# Reading a minibinder interface, side chain by side chain

The target is an HTH arsR-type domain-containing protein: MADELEPAELAAVFGALSNPARLAIMQWLKDPSDFPPQLEPAEQVGVCLKHIQSRAGVSQSTASQYMAVLQRAHLVTSTKIGPWVHYKRNADYLDRLTETIKTDL

The starting minibinder is: MKEKLLKKFKKIFDKVFNGLKDEIKKEYKENGIELTDREFEILRFLVLSFLSDVFEEKLDEYENQ

This is the structural model for those sequences.
């Protein structure tokens, strides 16, 4: 029950990925070590918003907006350390998506 | 089998994603981009490929246990 995904939830996931910049961000977050060095280890806390913003080539408000969309769809999690926000793929949610597809067979 | 599972996912994905077409095109237009039908199909393929890669990696982990 708790591991099943509703069709509307799938639509939210697919919609969140239907923007090329948001999709690219998800691709980049597969390898957090490919971003510039940061104070906190990116593999543990995620990539800081500034590095995501810089790589995407957009304003901070646009980058924040992209990450909010991905987070609402449960595709990323955030970790705030002091004033700095970091994002990484939500591995638990991606596992849940995979299990739902596996179970539906 | 991994191939059968991914094929079933593709059918579900195509149905749901195609149902979002008007909403996706509206979102692009609000950002100044007229998404053509061809560009929508490319986008659909890119999103499908991303998700298929995620699922394939997770399924491979199960097989290698």
């Amino acid at each position: 029950m708790a591991d099943e995904l509703e069709p509307a939830e799938l639509a939210a996931v697919f919609g969140a990925l239907s923007n090329p910049a948001r999709l690219a961000i998800m691709q980049w977050l597969k390898d957090p070590s490919d971003f510039p060095p940061q104070l906190e280890p990116a593999e543990q806390v995620g990539v800081c918003l500034k590095h995501i913003q810089s790589r995407a080539g957009v304003s901070q408000s646009t980058a924040s907006q992209y990450m909010a969309v991905l987070q609402r769809a449960h595709l990323v999690t955030s970790t705030k350390i002091g004033p700095w926000v970091h994002y990484k793929r939500n591995a638990d949610y991606l596992d849940r998506l995979t299990e739902t597809i596996k179970t539906d067979l | 089998m991994k191939e059968k599972l991914l094929k079933k996912f593709k059918k579900i994905f195509d149905k749901v994603f195609n149902g979002l077409k008007d909403e996706i095109k509206k979102e692009y237009k609000e950002n100044g981009i007229e998404l053509t039908d061809r560009e929508f199909e490319i986008l659909r393929f890119l999103v499908l490929s991303f998700l298929s890669d995620v699922f394939e990696e997770k399924l491979d982990e199960y097989e290698n246990q």

The site is largely helical. Target residues Leu10, Ala11, Phe14, Leu17 and Leu23 offer one hydrophobic stretch, and Leu94, Leu97 and Ile101 another, with charged residues nearby. The binder lays two helices against them. All structures and effects here come from computation, not experiment.

Each candidate alters the parent sequence, the best binder so far, and replaces it only by doing better. Substituted residues always belong to the binder.

## Leucine 5 to methionine, phenylalanine 50 to aspartate

Leu5, on the first helix, touches target Ile101 and Lys102. Phe50, on the second, meets target Leu17, Leu23, Met26, Gln27 and Arg89. What do these substitutions do to binding?

They are predicted to impair it severely, leaving no reliable pose. Burying a charge among hydrophobic residues is a plausible cause, though neither substitution is tested alone.

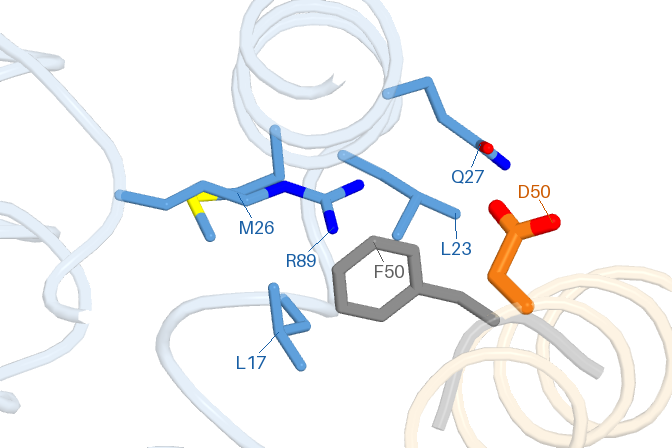
Phenylalanine 50 (gray) to aspartate (orange), overlaid on the parent pose, with target Leu17, Leu23 and Met26 (blue). In every panel, a dashed line is a polar contact in that particular model; a bond that most other predictions lack is treated as absent in the text.

## Phenylalanine 13 to isoleucine

Phe13, on the first helix, rests against target Phe14. Which way does binding move with isoleucine?

Sharply downward in the prediction, with no dependable placement of the binder. Isoleucine is hydrophobic too, so the ring's shape or reach probably matters.

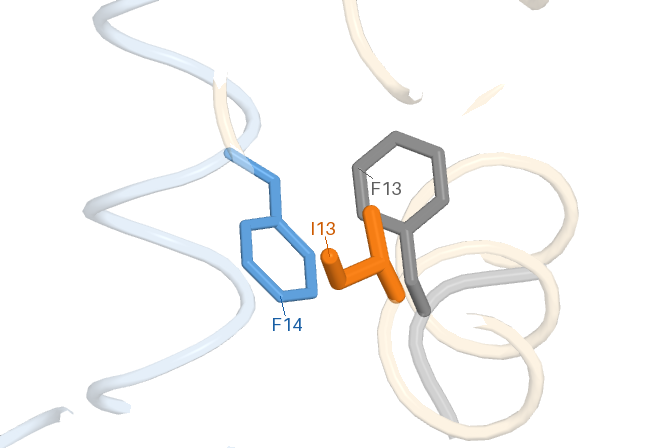
Phenylalanine 13 to isoleucine, overlaid on the parent pose beside target Phe14.

## Leucine 51 to tyrosine

Leu51, on the second helix, contacts target Phe14 and Leu17. Would the binder do better or worse with tyrosine?

Far worse, by prediction, and no convincing complex emerges. The larger ring and its polar hydroxyl may not fit this hydrophobic spot.

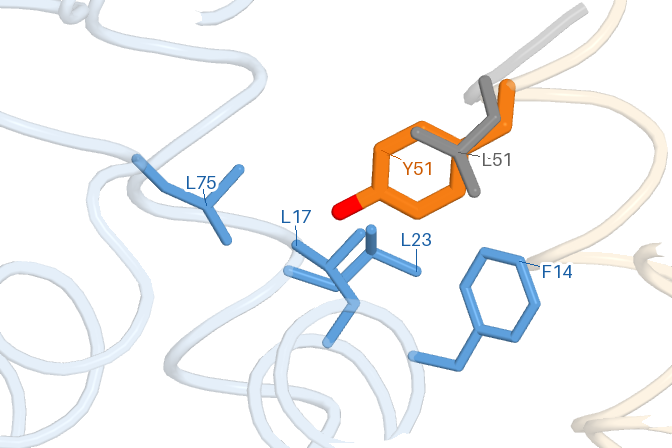
Leucine 51 to tyrosine, overlaid on the parent pose near target Phe14 and Leu17.

## Phenylalanine 13 to isoleucine, isoleucine 24 to tyrosine

Phe13 meets target Phe14, while Ile24, farther along the helix, touches target Ser18. Does this pair weaken or strengthen the grip?

It greatly weakens the modelled grip, and the pose is uncertain. Ile13 alone already does that, so we learn little about Tyr24.

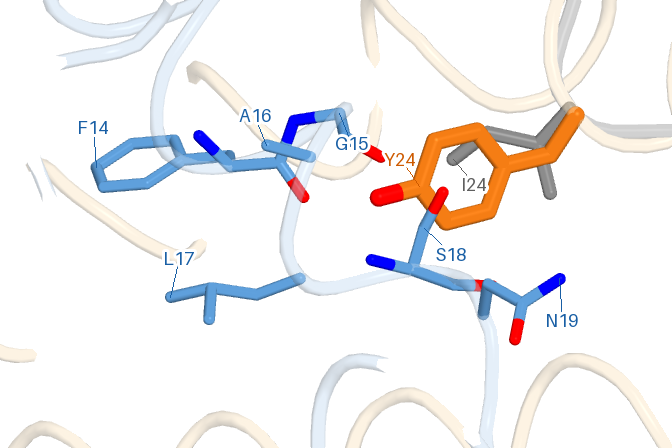
Isoleucine 24 to tyrosine, overlaid on the parent pose near target Ser18.

## Lysine 58 to serine, tyrosine 62 to leucine

Late in the second helix, Lys58 forms a salt bridge with target Asp95 and touches target Thr98. Tyr62 lies against target Glu99. How would you describe the impact?

Negligible, the computation suggests. Ser58 hydrogen-bonds to target Asp95 and keeps the Thr98 contact, while Leu62 still meets target Glu99. The salt bridge seems replaceable.

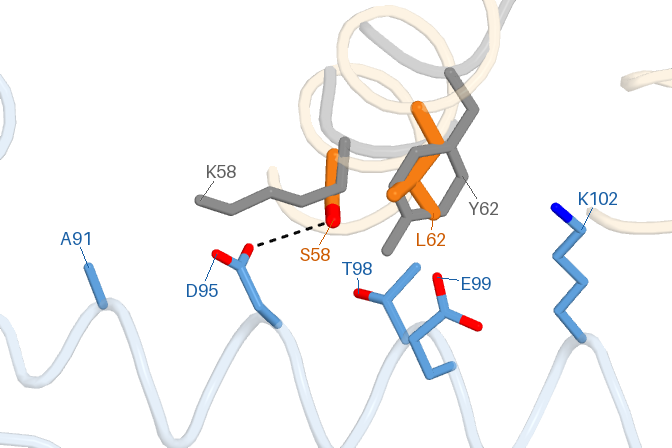
Lysine 58 to serine and tyrosine 62 to leucine, with target Asp95, Thr98 and Glu99.

## Leucine 20 to lysine, phenylalanine 50 to methionine

Leu20, on the first helix, covers target Ala11 and Phe14, and Phe50 occupies the patch around target Leu23. What happens to binding?

Predicted binding suffers badly, with no trustworthy pose. A charge in a nonpolar setting, the missing ring, or both could be responsible.

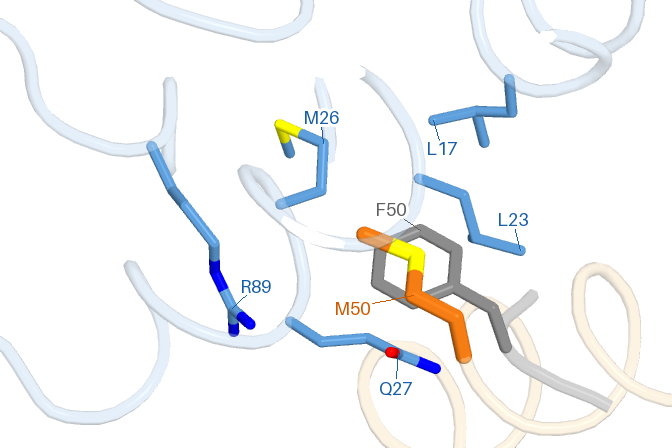
Phenylalanine 50 to methionine, with target Leu17, Leu23 and Met26.

## Valine 16 to isoleucine, phenylalanine 55 to isoleucine

Val16, on the first helix, touches target Leu10, Ala11 and Phe14. Phe55, on the second, touches target Leu97, Thr98 and Ile101. Where does binding go?

Strongly upward in the prediction, and this candidate becomes the parent sequence. Ile16 keeps the same partners, perhaps fitting them more snugly with its extra carbon. Ile55 retains only target Leu97, so the contacts alone do not explain the gain.

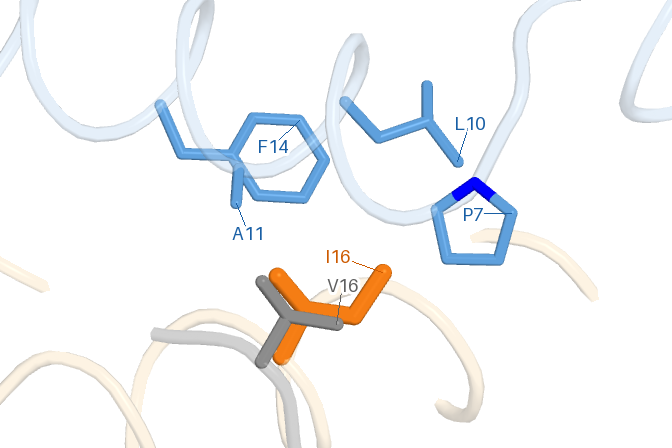
Valine 16 to isoleucine, with target Leu10, Ala11 and Phe14.

## Isoleucine 16 to valine, leucine 46 to glutamate

Ile16 sits against target Leu10, Ala11 and Phe14, while Leu46, on the second helix, only grazes target Leu23. Better or worse after these two?

Worse, as modelled. Val16 loses target Leu10, and Glu46 remains marginal. That fits a benefit from isoleucine's extra bulk, although the new charge may also cost something.

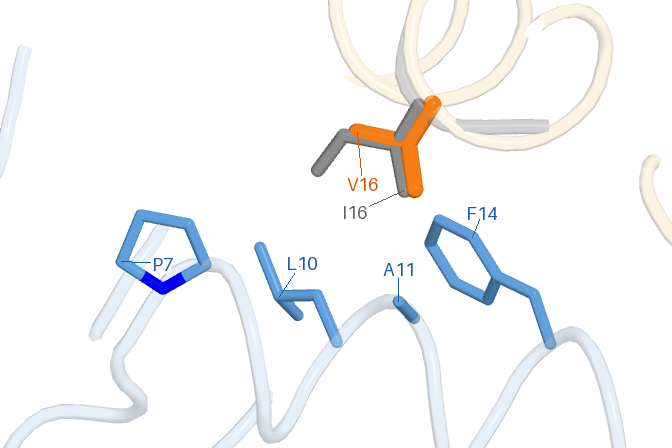
Isoleucine 16 to valine, with target Leu10, Ala11 and Phe14.

## Phenylalanine 9 to methionine, lysine 58 to methionine

Phe9, on the first helix, spans target Phe14 and Ile101, and Lys58 pairs with target Asp95. Does the grip tighten or loosen?

It is predicted to loosen greatly. Met9 keeps only target Ile101, and Met58 gives up the salt bridge while touching target Leu94 and Thr98. Since that bridge appears replaceable, suspicion falls on losing the ring that links both hydrophobic stretches.

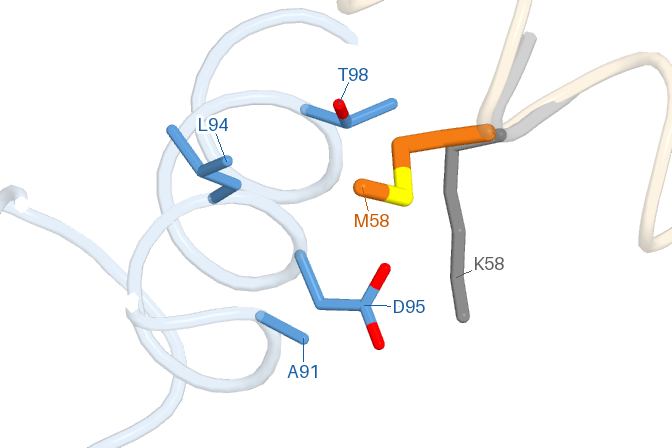
Lysine 58 to methionine, with target Leu94, Asp95 and Thr98.

## Lysine 8 to asparagine, phenylalanine 50 to valine

Lys8, on the first helix, hydrogen-bonds to the backbone of target Ile101 and touches target Asp104. Phe50 spreads across the patch around target Leu23. What impact would you expect?

A strongly negative one is computed. Asn8 touches just target Leu105, and Val50 keeps only target Leu23 and Gln27. Valine is probably too small for the patch, and the lost hydrogen bond may contribute.

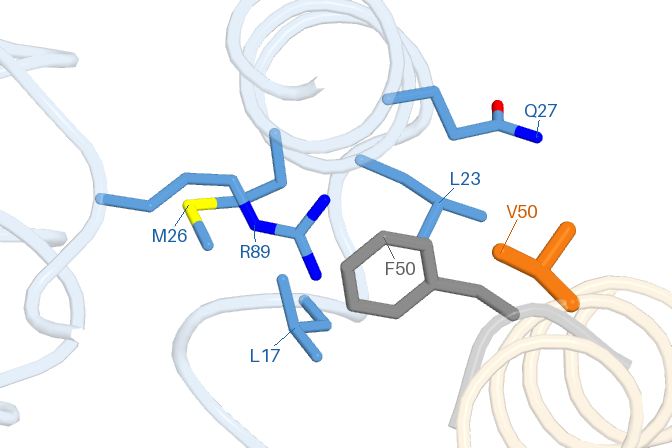
Phenylalanine 50 to valine, with target Leu17, Leu23, Met26, Gln27 and Arg89.

## Leucine 5 to glutamine, phenylalanine 9 to leucine

Leu5 contacts target Ile101 and Lys102, and Phe9 contacts target Phe14 and Ile101. What does changing both do?

It impairs predicted binding. Gln5 keeps its partners, but Leu9 misses target Phe14. Shorter reach at position 9 and added polarity at position 5 are both plausible costs.

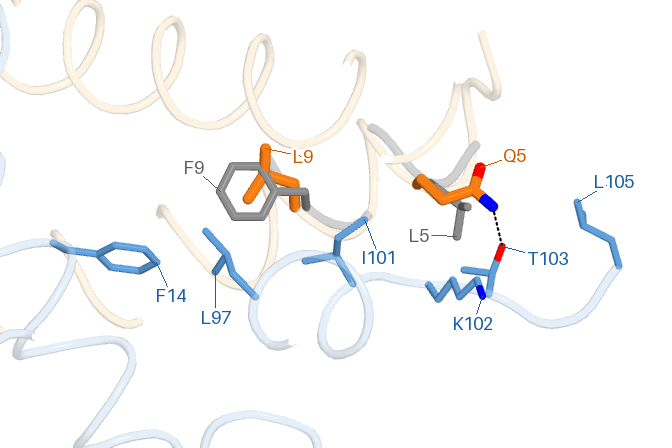
Leucine 5 to glutamine and phenylalanine 9 to leucine, with target Phe14, Ile101 and Lys102.

## Phenylalanine 9 to valine, leucine 51 to valine

Both residues touch target Phe14, with Phe9 also reaching target Ile101 and Leu51 target Leu17. Which way do two valines move binding?

Downward, according to the model. Val9 loses target Phe14 and Val51 loses target Leu17, suggesting that the shorter side chains leave the interface underfilled.

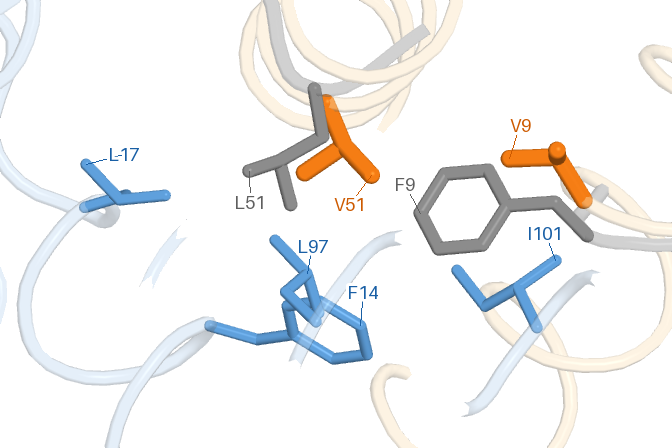
Phenylalanine 9 to valine and leucine 51 to valine, with target Phe14, Leu17 and Ile101.

## Isoleucine 24 to tyrosine, leucine 43 to glutamate

Ile24 and Leu43 meet target Ser18 from different helices. Would this candidate bind better or worse?

Much worse, the prediction says. Both new residues still touch target Ser18, and Glu43 adds target Pro20, so the contacts offer no clear explanation. Crowding or a partly buried charge might be involved.

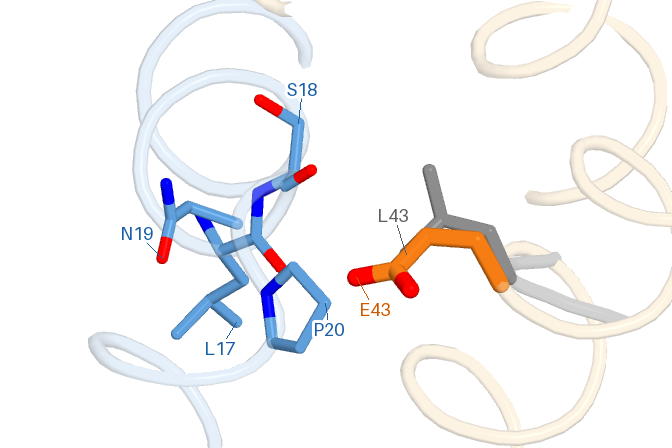
Leucine 43 to glutamate, with target Ser18 and Pro20.

## Leucine 5 to isoleucine

Leu5 leans on target Ile101 and Lys102. Does moving its branch point weaken or strengthen the grip?

It strengthens the predicted grip, giving a new parent sequence. Ile5 keeps both partners, and binder Lys8 gains contact with target Leu105. Branching nearer the backbone may suit the local shape better.

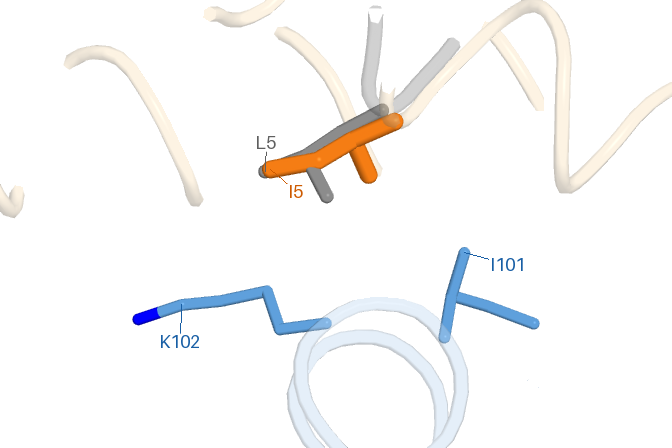
Leucine 5 to isoleucine, with target Ile101 and Lys102.

## Lysine 8 to leucine, isoleucine 12 to methionine

Lys8 now hydrogen-bonds to the target backbone at Ile101 and Leu105. Ile12, a turn away, touches target Leu105. How would you judge these substitutions?

Their computed impact is negative. Leu8 touches target Leu105, but its side chain cannot make hydrogen bonds, and Met12 shifts to target Leu10 and Phe14. The hold on the target's tail probably suffers.

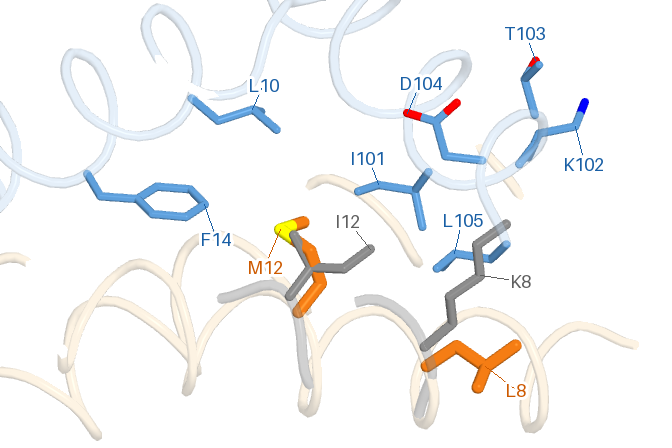
Lysine 8 to leucine and isoleucine 12 to methionine, with target Leu10, Phe14, Ile101 and Leu105.

## Lysine 58 to isoleucine, tyrosine 62 to glutamate

In the parent sequence, Lys58 pairs with target Asp95 and touches target Leu94 and Thr98, while Tyr62 rests on target Lys102. What becomes of binding?

It is predicted to improve, and both substitutions are kept. Ile58 retains target Leu94 and Thr98 but loses the salt bridge. Glu62 forms one with target Lys102, despite the like charge of target Glu99 nearby. Nonpolar packing, the new charge pair, or both may supply the gain.

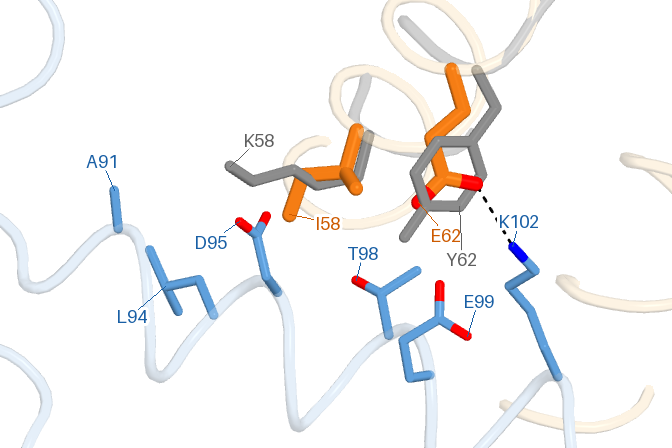
Lysine 58 to isoleucine and tyrosine 62 to glutamate, with target Leu94, Thr98, Glu99 and Lys102.

## What this target wants

The best design overall is: MKEKILKKFKKIFDKIFNGLKDEIKKEYKENGIELTDREFEILRFLVLSFLSDVIEEILDEEENQ

It carries Ile5, Ile16, Ile55, Ile58 and Glu62, and is predicted to bind far better than the start, with a confidently modelled interface.

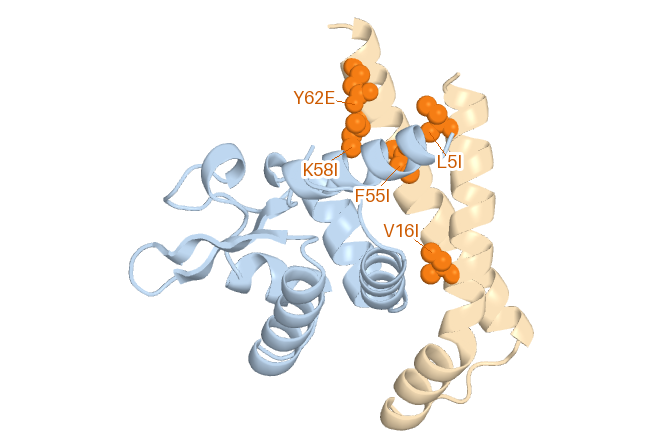
The final complex, with the target pale blue, the binder pale orange and side chains that differ from the start as orange spheres.

The predictions favor a hydrophobic core around target Phe14 and Leu17, built from binder Phe9, Phe13, Ile16, Phe17, Leu20, Phe50 and Leu51. Single substitutions support phenylalanine at 13, leucine at 51 and, near the target's tail, isoleucine at 5. Isoleucines at 16 and 55 are favored as a pair, as are Ile58 and Glu62.

At the edges, the predictions favor keeping binder Lys8. Binder Glu27 and Glu57 form salt bridges with target Arg22 and Lys30, and binder Tyr28 hydrogen-bonds to the backbone of target Ser18, though these positions go untested.

Judging mostly from paired substitutions, the predictions disfavor shrinking the binder's rings at 9, 13 and 50, putting tyrosine or valine at 51, and introducing charge at 20, 43 or 50.